The target was a DUF3558 domain-containing protein from Saccharopolyspora.

Target sequence: MSHSRSRVLAAGVVLTGALAACTGGGPTGDEAPQSSQRTQAQTGPEISDPRSPFAVELCALLPADAATSLGLEPTGKVDDSPKISPDTSDSCVWRSADRHTSVSLAPIKDRSIQVYYDNKSAFSDYQELTIAGYPAVRANQGDPAKDGFCVVFAAVSERDMLFAFTHDISKTDPCGLAQKALEASIPTLPPAK

Starting binder sequence: EEEEEEEEEEEKAEKIRKRFRRYKEKYKKNDDDDDDESFQKLIKLQLFLPAKIIKSNELKKKQ

Here is the predicted structure of the unmutated complex.
Amino acid sequence: MSHSRSRVLAAGVVLTGALAACTGGGPTGDEAPQSSQRTQAQTGPEISDPRSPFAVELCALLPADAATSLGLEPTGKVDDSPKISPDTSDSCVWRSADRHTSVSLAPIKDRSIQVYYDNKSAFSDYQELTIAGYPAVRANQGDPAKDGFCVVFAAVSERDMLFAFTHDISKTDPCGLAQKALEASIPTLPPAK
Amino acid sequence: EEEEEEEEEEEKAEKIRKRFRRYKEKYKKNDDDDDDESFQKLIKLQLFLPAKIIKSNELKKKQ
Repeated sequence: MSHSRSRVLAAGVVLTGALAACTGGGPTGDEAPQSSQRTQAQTGPEISDPRSPFAVELCALLPADAATSLGLEPTGKVDDSPKISPDTSDSCVWRSADRHTSVSLAPIKDRSIQVYYDNKSAFSDYQELTIAGYPAVRANQGDPAKDGFCVVFAAVSERDMLFAFTHDISKTDPCGLAQKALEASIPTLPPAK
Repeated sequence: EEEEEEEEEEEKAEKIRKRFRRYKEKYKKNDDDDDDESFQKLIKLQLFLPAKIIKSNELKKKQ
């Protein structure tokens, strides 16, 4: 028996004591198979049930019945317009029939939520959230209540995020809409592997 | 692109903020048929903008 990934303290009577012993042999048989490094750079909160937002087709990120429940047309449209940076992904866009409400979802690779936590002052609208049991941040450069746009980022694994960007012409609650879209999407993602 | 930018990241972040504001105004005025292109540009900017904002802020902290 042992630990699988050692991010948490591996405390044990013998384990923490004079040993660093792994389950070695006799008198220091050493065999030191090293399990993974105990302390890895802390890139952010540990994600207990990591998900892969890249293992889903873009317009399957929000199920059709969830889109309808949010007042959106059930089928989204892929946004494959030119990227600003190779690091950004394509997205899918859902709109209401009158086009007053828009939601976009996109996966993001290699971005830890910790960089938002460490740079709160860079955003004029900042709030830490929990969405579907995952850490998330609302981090906007404008005021969502005044312009009707909101972005929210959820950390679905230690290194990947799911992005939601919304617009609501009536400015009723664009950030609530982004949060609801993420709440509907995240549970449908496959486990990260 | 990545070279001298370490020193001038704040200027780049501000240029991107201005583009983002401009497209927001364009999108708000265009509420009918072909606003998909404007919203698509906003999405791409918003995916990219936080990385630039964060980089600029980290440079300020070293002061």

All structures and binding outcomes described here were computed, and none was measured.

## Trial 1: Positions 41 and 42

Lys41 to Met and Leu42 to Met, both in the binder's second helix, gave a variant expected to bind more tightly than the starting design. Lys41 had made no steady contact, whereas Met41 packed against Ile84 in a target loop. Met42 lay on the target's Phe149 and Phe165, as leucine had. The added hydrophobic contact plausibly helped, although neither change was tested alone. The variant became the current lead.

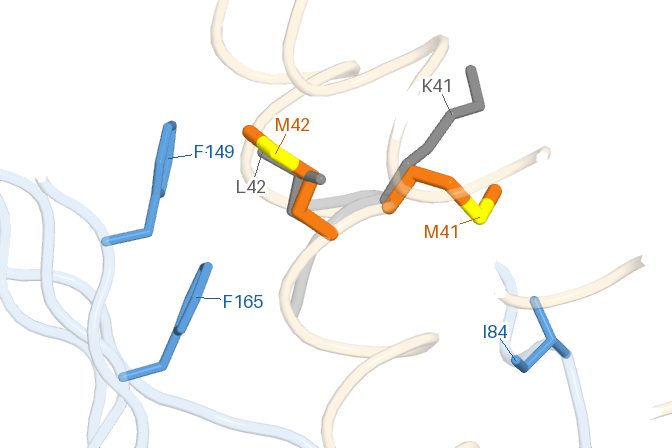
Lys41 to Met and Leu42 to Met beside the target's Ile84, Phe149 and Phe165, with old side chains in gray, new ones in orange and target residues in blue. Only one of the repeated predictions is pictured each time, with dashes for its possible hydrogen bonds; some don't hold up in repeat predictions, and the text doesn't count them.

## Trial 2: Positions 16 and 28

For Ile16 to Leu and Lys28 to Leu, in the first helix, the prediction was, in a word, better. Neither residue at position 16 touched the target steadily. Lys28 had rested against the target's Asp147, while Leu28 packed on Phe149, whose aromatic ring probably suited a nonpolar neighbour. Both changes were carried forward.

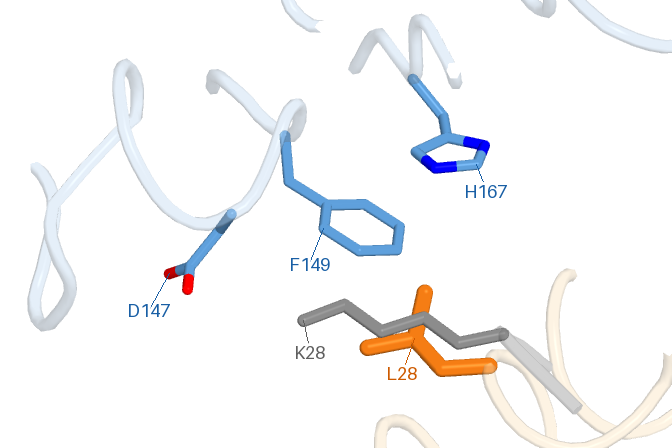
Lys28 to Leu with the target's Asp147, Phe149 and His167.

## Trial 3: Positions 20 and 53

Phe20 to Tyr with Ile53 to Val brought a predicted gain of affinity. Tyr20 still packed on the target's Phe165, and the smaller Val53 still met its Ala122 and Gln141. With the partners unchanged, the contacts did not explain the gain. This variant became the current lead.

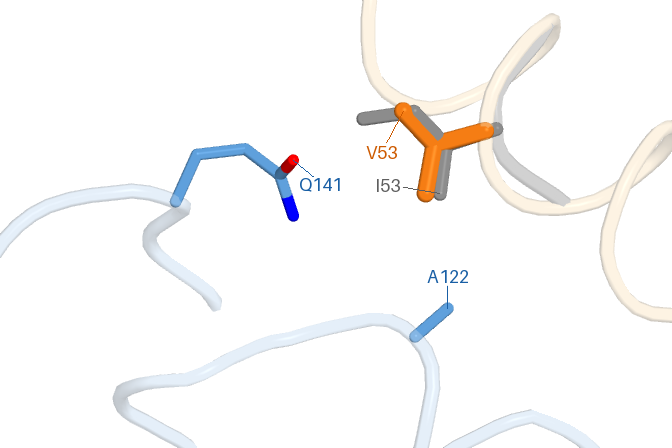
Ile53 to Val with the target's Ala122 and Gln141.

## Trial 4: Positions 28 and 39

With Leu28 to Asp and Phe39 to Trp, one would expect far weaker binding than with the current lead. Leu28 had packed on the target's Phe149, and Phe39 on strand residues Val93, Arg95, Ser102, Phe165 and His167. The variant could not be placed reliably, so its contacts were unknown. A carboxylate beside Phe149 and near the target's acidic Asp147 might have been unfavourable, but the trial could not separate the two changes. Neither was kept.

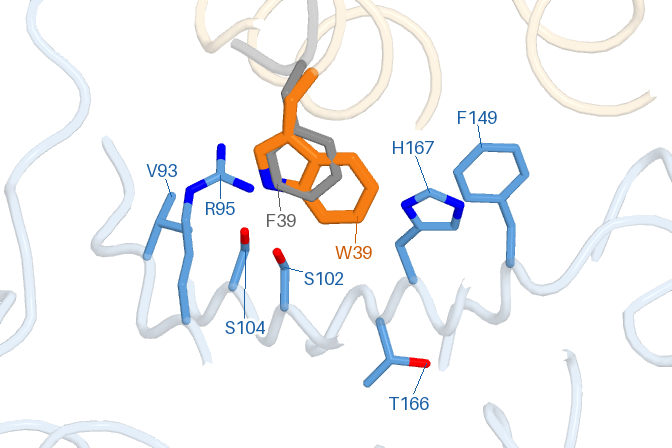
Phe39 to Trp with target residues including Val93, Arg95, Ser102 and His167.

## Trial 5: Positions 27, 43 and 48

The combination of Tyr27 to Phe, Ile43 to Thr and Phe48 to Lys was predicted to be worse. Phe27 stayed against the target's Phe149 and His167 but lacked the hydroxyl that had bonded to Arg95. Thr43 gained a hydrogen bond to the target's Ser104 and left Phe165. Lys48 retained contact with the target's Ile84, but replaced phenylalanine's packing on Ser85 and Thr88 with a hydrogen bond to Ser85 and a salt bridge to Asp87.

The binder's Leu28 and Met42 also lost touch with Phe149. The new polar bonds, which must compete with water, apparently did not repay these losses, and the current lead stood.

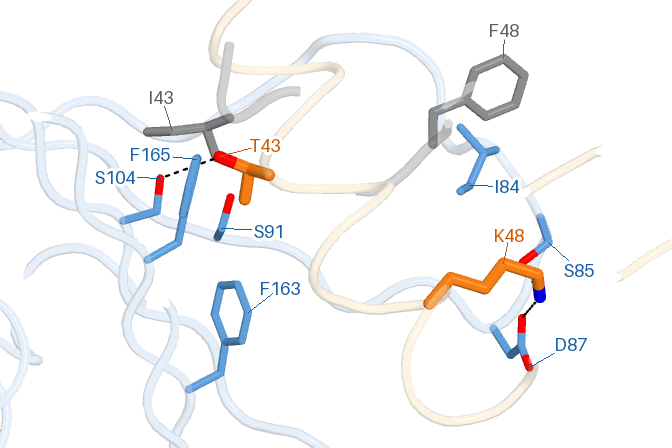
Ile43 to Thr and Phe48 to Lys with target residues including Ile84, Ser85, Asp87 and Ser104.

## Trial 6: Positions 14 and 24

Glu14 to Ala and Lys24 to Gln left predicted affinity about the same. Position 14 had no steady partner in either form. Gln24 replaced lysine's salt bridge to the target's Asp147 with a hydrogen bond and still packed on Phe149, suggesting that a neutral donor could serve here. The changes were not adopted.

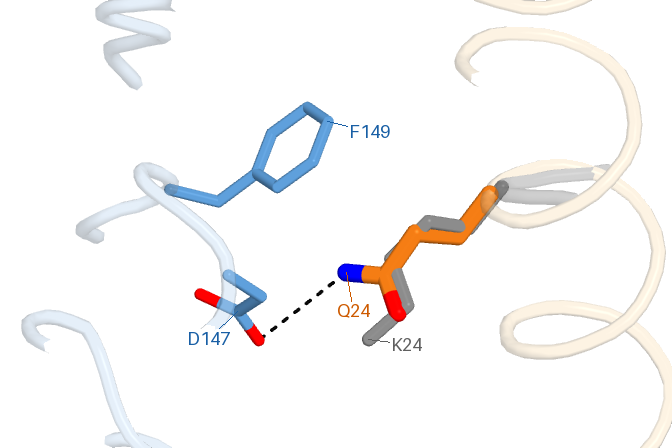
Lys24 to Gln with the target's Asp147 and Phe149.

## Trial 7: Positions 20 and 54

The variant carrying Tyr20 to Trp and Ile54 to Met was expected to bind much more weakly. Tyr20 had lain on the target's Phe165, while Ile54 had nestled among its Val115, Tyr116, Asn119 and Phe123. No dependable bound structure emerged. Either the larger ring or the longer, unbranched methionine might have fitted poorly, and both were discarded.

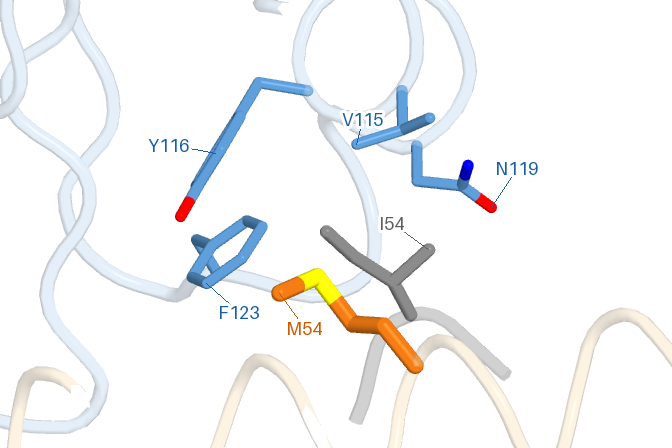
Ile54 to Met, overlaid on the earlier design's pose, with the target's Val115, Tyr116, Asn119 and Phe123.

## Trial 8: Positions 43 and 46

Ile43 to Thr together with Gln46 to Asn was, in short, far worse in the prediction. Thr43 again bonded to the target's Ser104 and gave up Phe165, while Asn46 touched Phe163 and Phe165 just as glutamine had. Shrinking residues on neighbouring helical turns may have loosened the cover over these rings, but the contacts alone did not account for so large a loss. The current lead was retained.

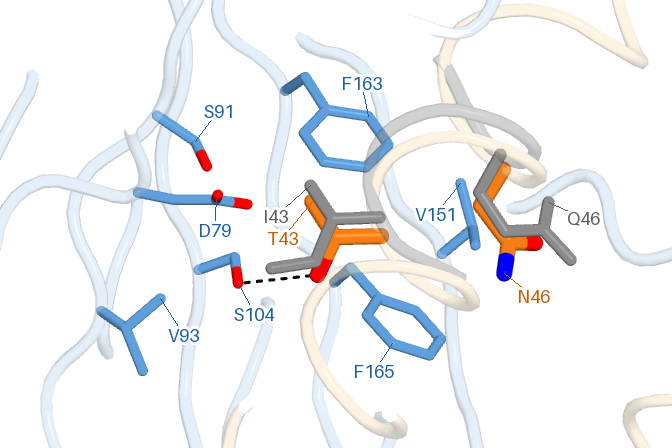
Ile43 to Thr and Gln46 to Asn with target residues including Ser104, Phe163 and Phe165.

## Trial 9: Positions 27, 57 and 60

For Tyr27 to Phe, Asn57 to Ser and Lys60 to Arg, the predicted outcome was a large loss of affinity. Phe27 once more forfeited the hydrogen bond to the target's Arg95. Asn57 had bonded to the target's Asn119 and packed on Ala122, but the shorter serine held neither. Position 60 made no steady contact before or after. The missing hydrogen bonds were a likely cause, and the variant was set aside.

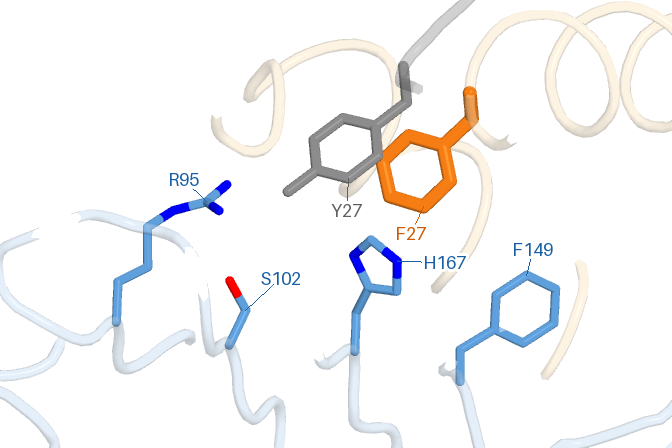
Tyr27 to Phe with the target's Arg95, Ser102, Phe149 and His167.

## Trial 10: Positions 45 and 54

After Leu45 to Thr and Ile54 to Tyr, one would expect much weaker binding. Leu45 had packed on the target's Ile84, and Ile54 against the patch around its Tyr116 and Phe123. The variant's position on the target remained uncertain. Taken with trial 7, this suggested that the patch preferred a compact, branched side chain, although each replacement of Ile54 came with another change. The current lead was unchanged.

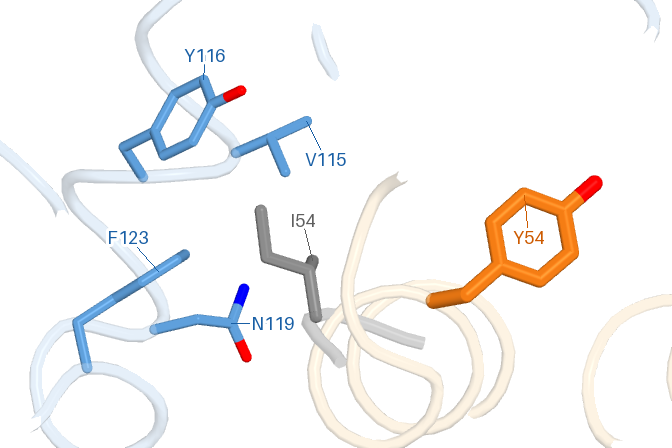
Ile54 to Tyr with the target's Val115, Tyr116, Asn119 and Phe123.

## Trial 11: Positions 39, 43 and 45

Phe39 to Trp, Ile43 to Thr and Leu45 to Val were together predicted to be better. Trp39 kept all of phenylalanine's partners, extended to the target's Ser104, Phe149 and Thr166, and formed a hydrogen bond with Ser104, which its indole NH allowed. Thr43 now packed on the target's Phe163 and Phe165, while Val45 only grazed Ile84. The binder's Tyr27 gained hydrogen bonds to the target's Ser102 and His167.

Trp39 and Thr43 had each appeared in poorer variants, so context evidently mattered. The smaller threonine may have made room for the indole a turn away, and Asp28 now seemed a likelier source of the loss in trial 4. All three changes entered the current lead.

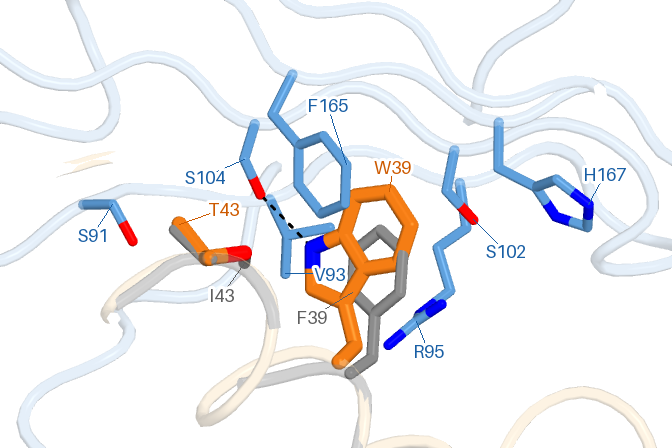
Phe39 to Trp and Ile43 to Thr with target residues including Val93, Ser104, Phe165 and His167.

## Trial 12: Positions 58 and 61

Glu58 to Asp with Lys61 to Asn produced a steep fall in predicted affinity. Both original residues had hydrogen-bonded to the target's Asn119, and Lys61 also to the backbone of Asp118. Their shorter replacements made no steady contact, probably for lack of reach. Farther away, the binder's Arg17 lost its bond to the target's Gln141, and Tyr20 its packing on Phe165. Neither change was kept.

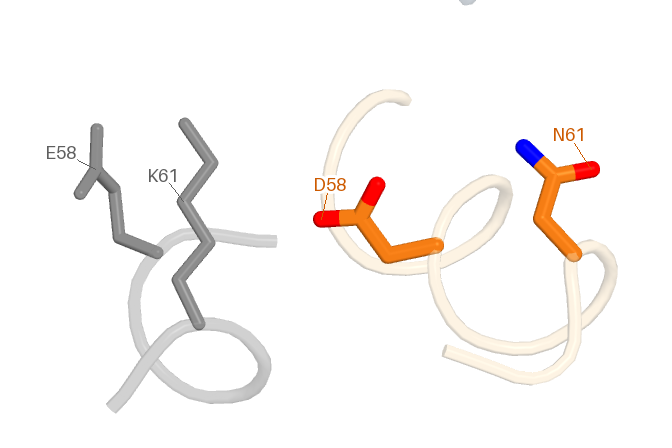
Glu58 to Asp and Lys61 to Asn, with the old binder overlaid on the new pose and no target residue near enough to draw.

## Trial 13: Positions 40, 49 and 57

With Gln40 to Gly, Leu49 to Ile and Asn57 to Ser, binding was expected to be far weaker. Gly40 largely lost glutamine's packing on the target's Asp79 and Ser81, and glycine also tends to destabilise helices. Position 49 only brushed the target's Gln141 in either form. Ser57 scarcely reached the target's Asn119 and formed no hydrogen bond. Positions 40 and 57 were therefore the likelier causes, and the current lead stood.

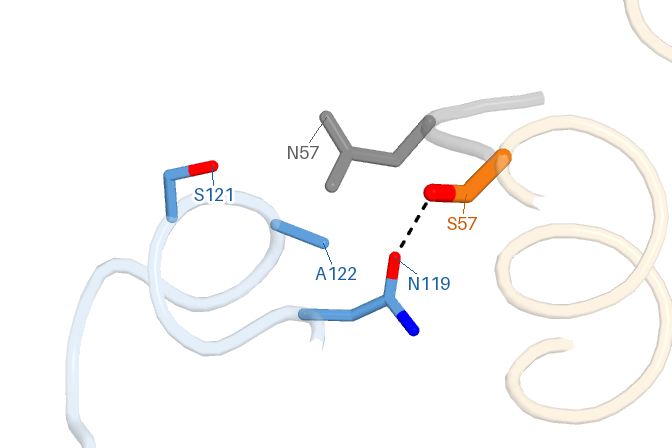
Asn57 to Ser with the target's Asn119, Ser121 and Ala122.

## Trial 14: Positions 40 and 46

The prediction for Gln40 to Gly with Gln46 to Asn was, put simply, worse. Gly40 again made little contact with the target's Asp79 and Ser81. Asn46 kept the target's Val151 and Phe163 but lost Phe165, as did the binder's Tyr20, and Thr43 left Phe163. Thinner packing over the aromatic surface may have contributed, consistent with trial 8. The variant was not adopted.

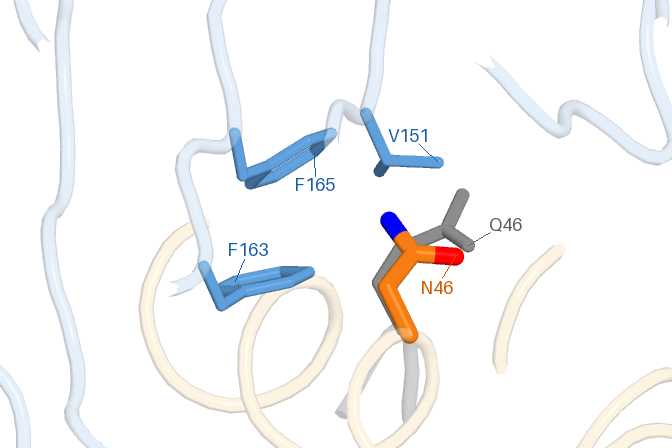
Gln46 to Asn with the target's Val151, Phe163 and Phe165.

## Trial 15: Positions 22 and 57

Arg22 to Tyr and Asn57 to Ser gave a large predicted loss of affinity. Arg22 had had no steady partner, whereas Asn57 had engaged the target's Asn119 and Ala122. No reliable pose was obtained from which to read new contacts. Every variant containing Ser57 had fared far worse, which implicated the loss of asparagine, though that change was never isolated. Both changes were discarded.

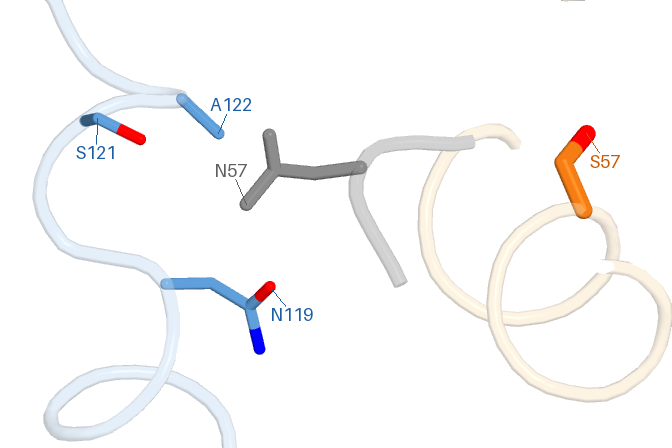
Asn57 to Ser, overlaid on the earlier design's pose, with the target's Asn119, Ser121 and Ala122.

## What the predictions favoured

The best design was that of trial 11, which also carried the changes of trials 1 to 3. It had a confidently modelled interface and was predicted to bind far better than the starting design.

Final binder sequence: EEEEEEEEEEEKAEKLRKRYRRYKEKYLKNDDDDDDESWQMMTKVQLFLPAKVIKSNELKKKQ

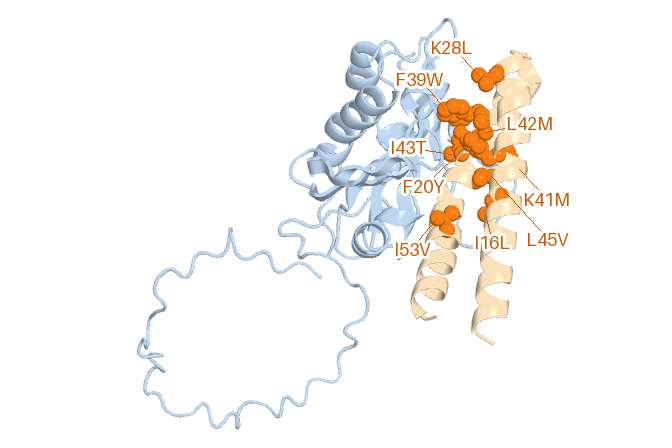
The final complex, with the target in pale blue, the binder in pale orange and side chains differing from the start as orange spheres.

The predictions favoured close packing over the target's strands, around Phe149, Phe163 and Phe165. On the binder this meant tryptophan at 39 paired with a small residue at 43, nonpolar side chains at 28 and 42, glutamine at 46, and tyrosines at 20 and 27, the latter also supplying hydrogen bonds. The binder's Met41 and Phe48 covered the target's Ile84, while Ile54 fitted the patch around Tyr116 and Phe123. Leu47 and Pro50 added packing, and Asp36 and Lys44 salt bridges, but these binder residues were never varied.

At the edges, the predictions favoured polar side chains long enough to reach their partners: the binder's Asn57, Glu58 and Lys61 for the target's Asn119, and lysine or glutamine at 24 for Asp147. Although no change was tested singly, the pattern argued against shortening residues 46, 57, 58 and 61, removing the hydroxyl of Tyr27, or introducing aspartate at 28, glycine at 40, lysine at 48, or a longer or bulkier side chain at 54.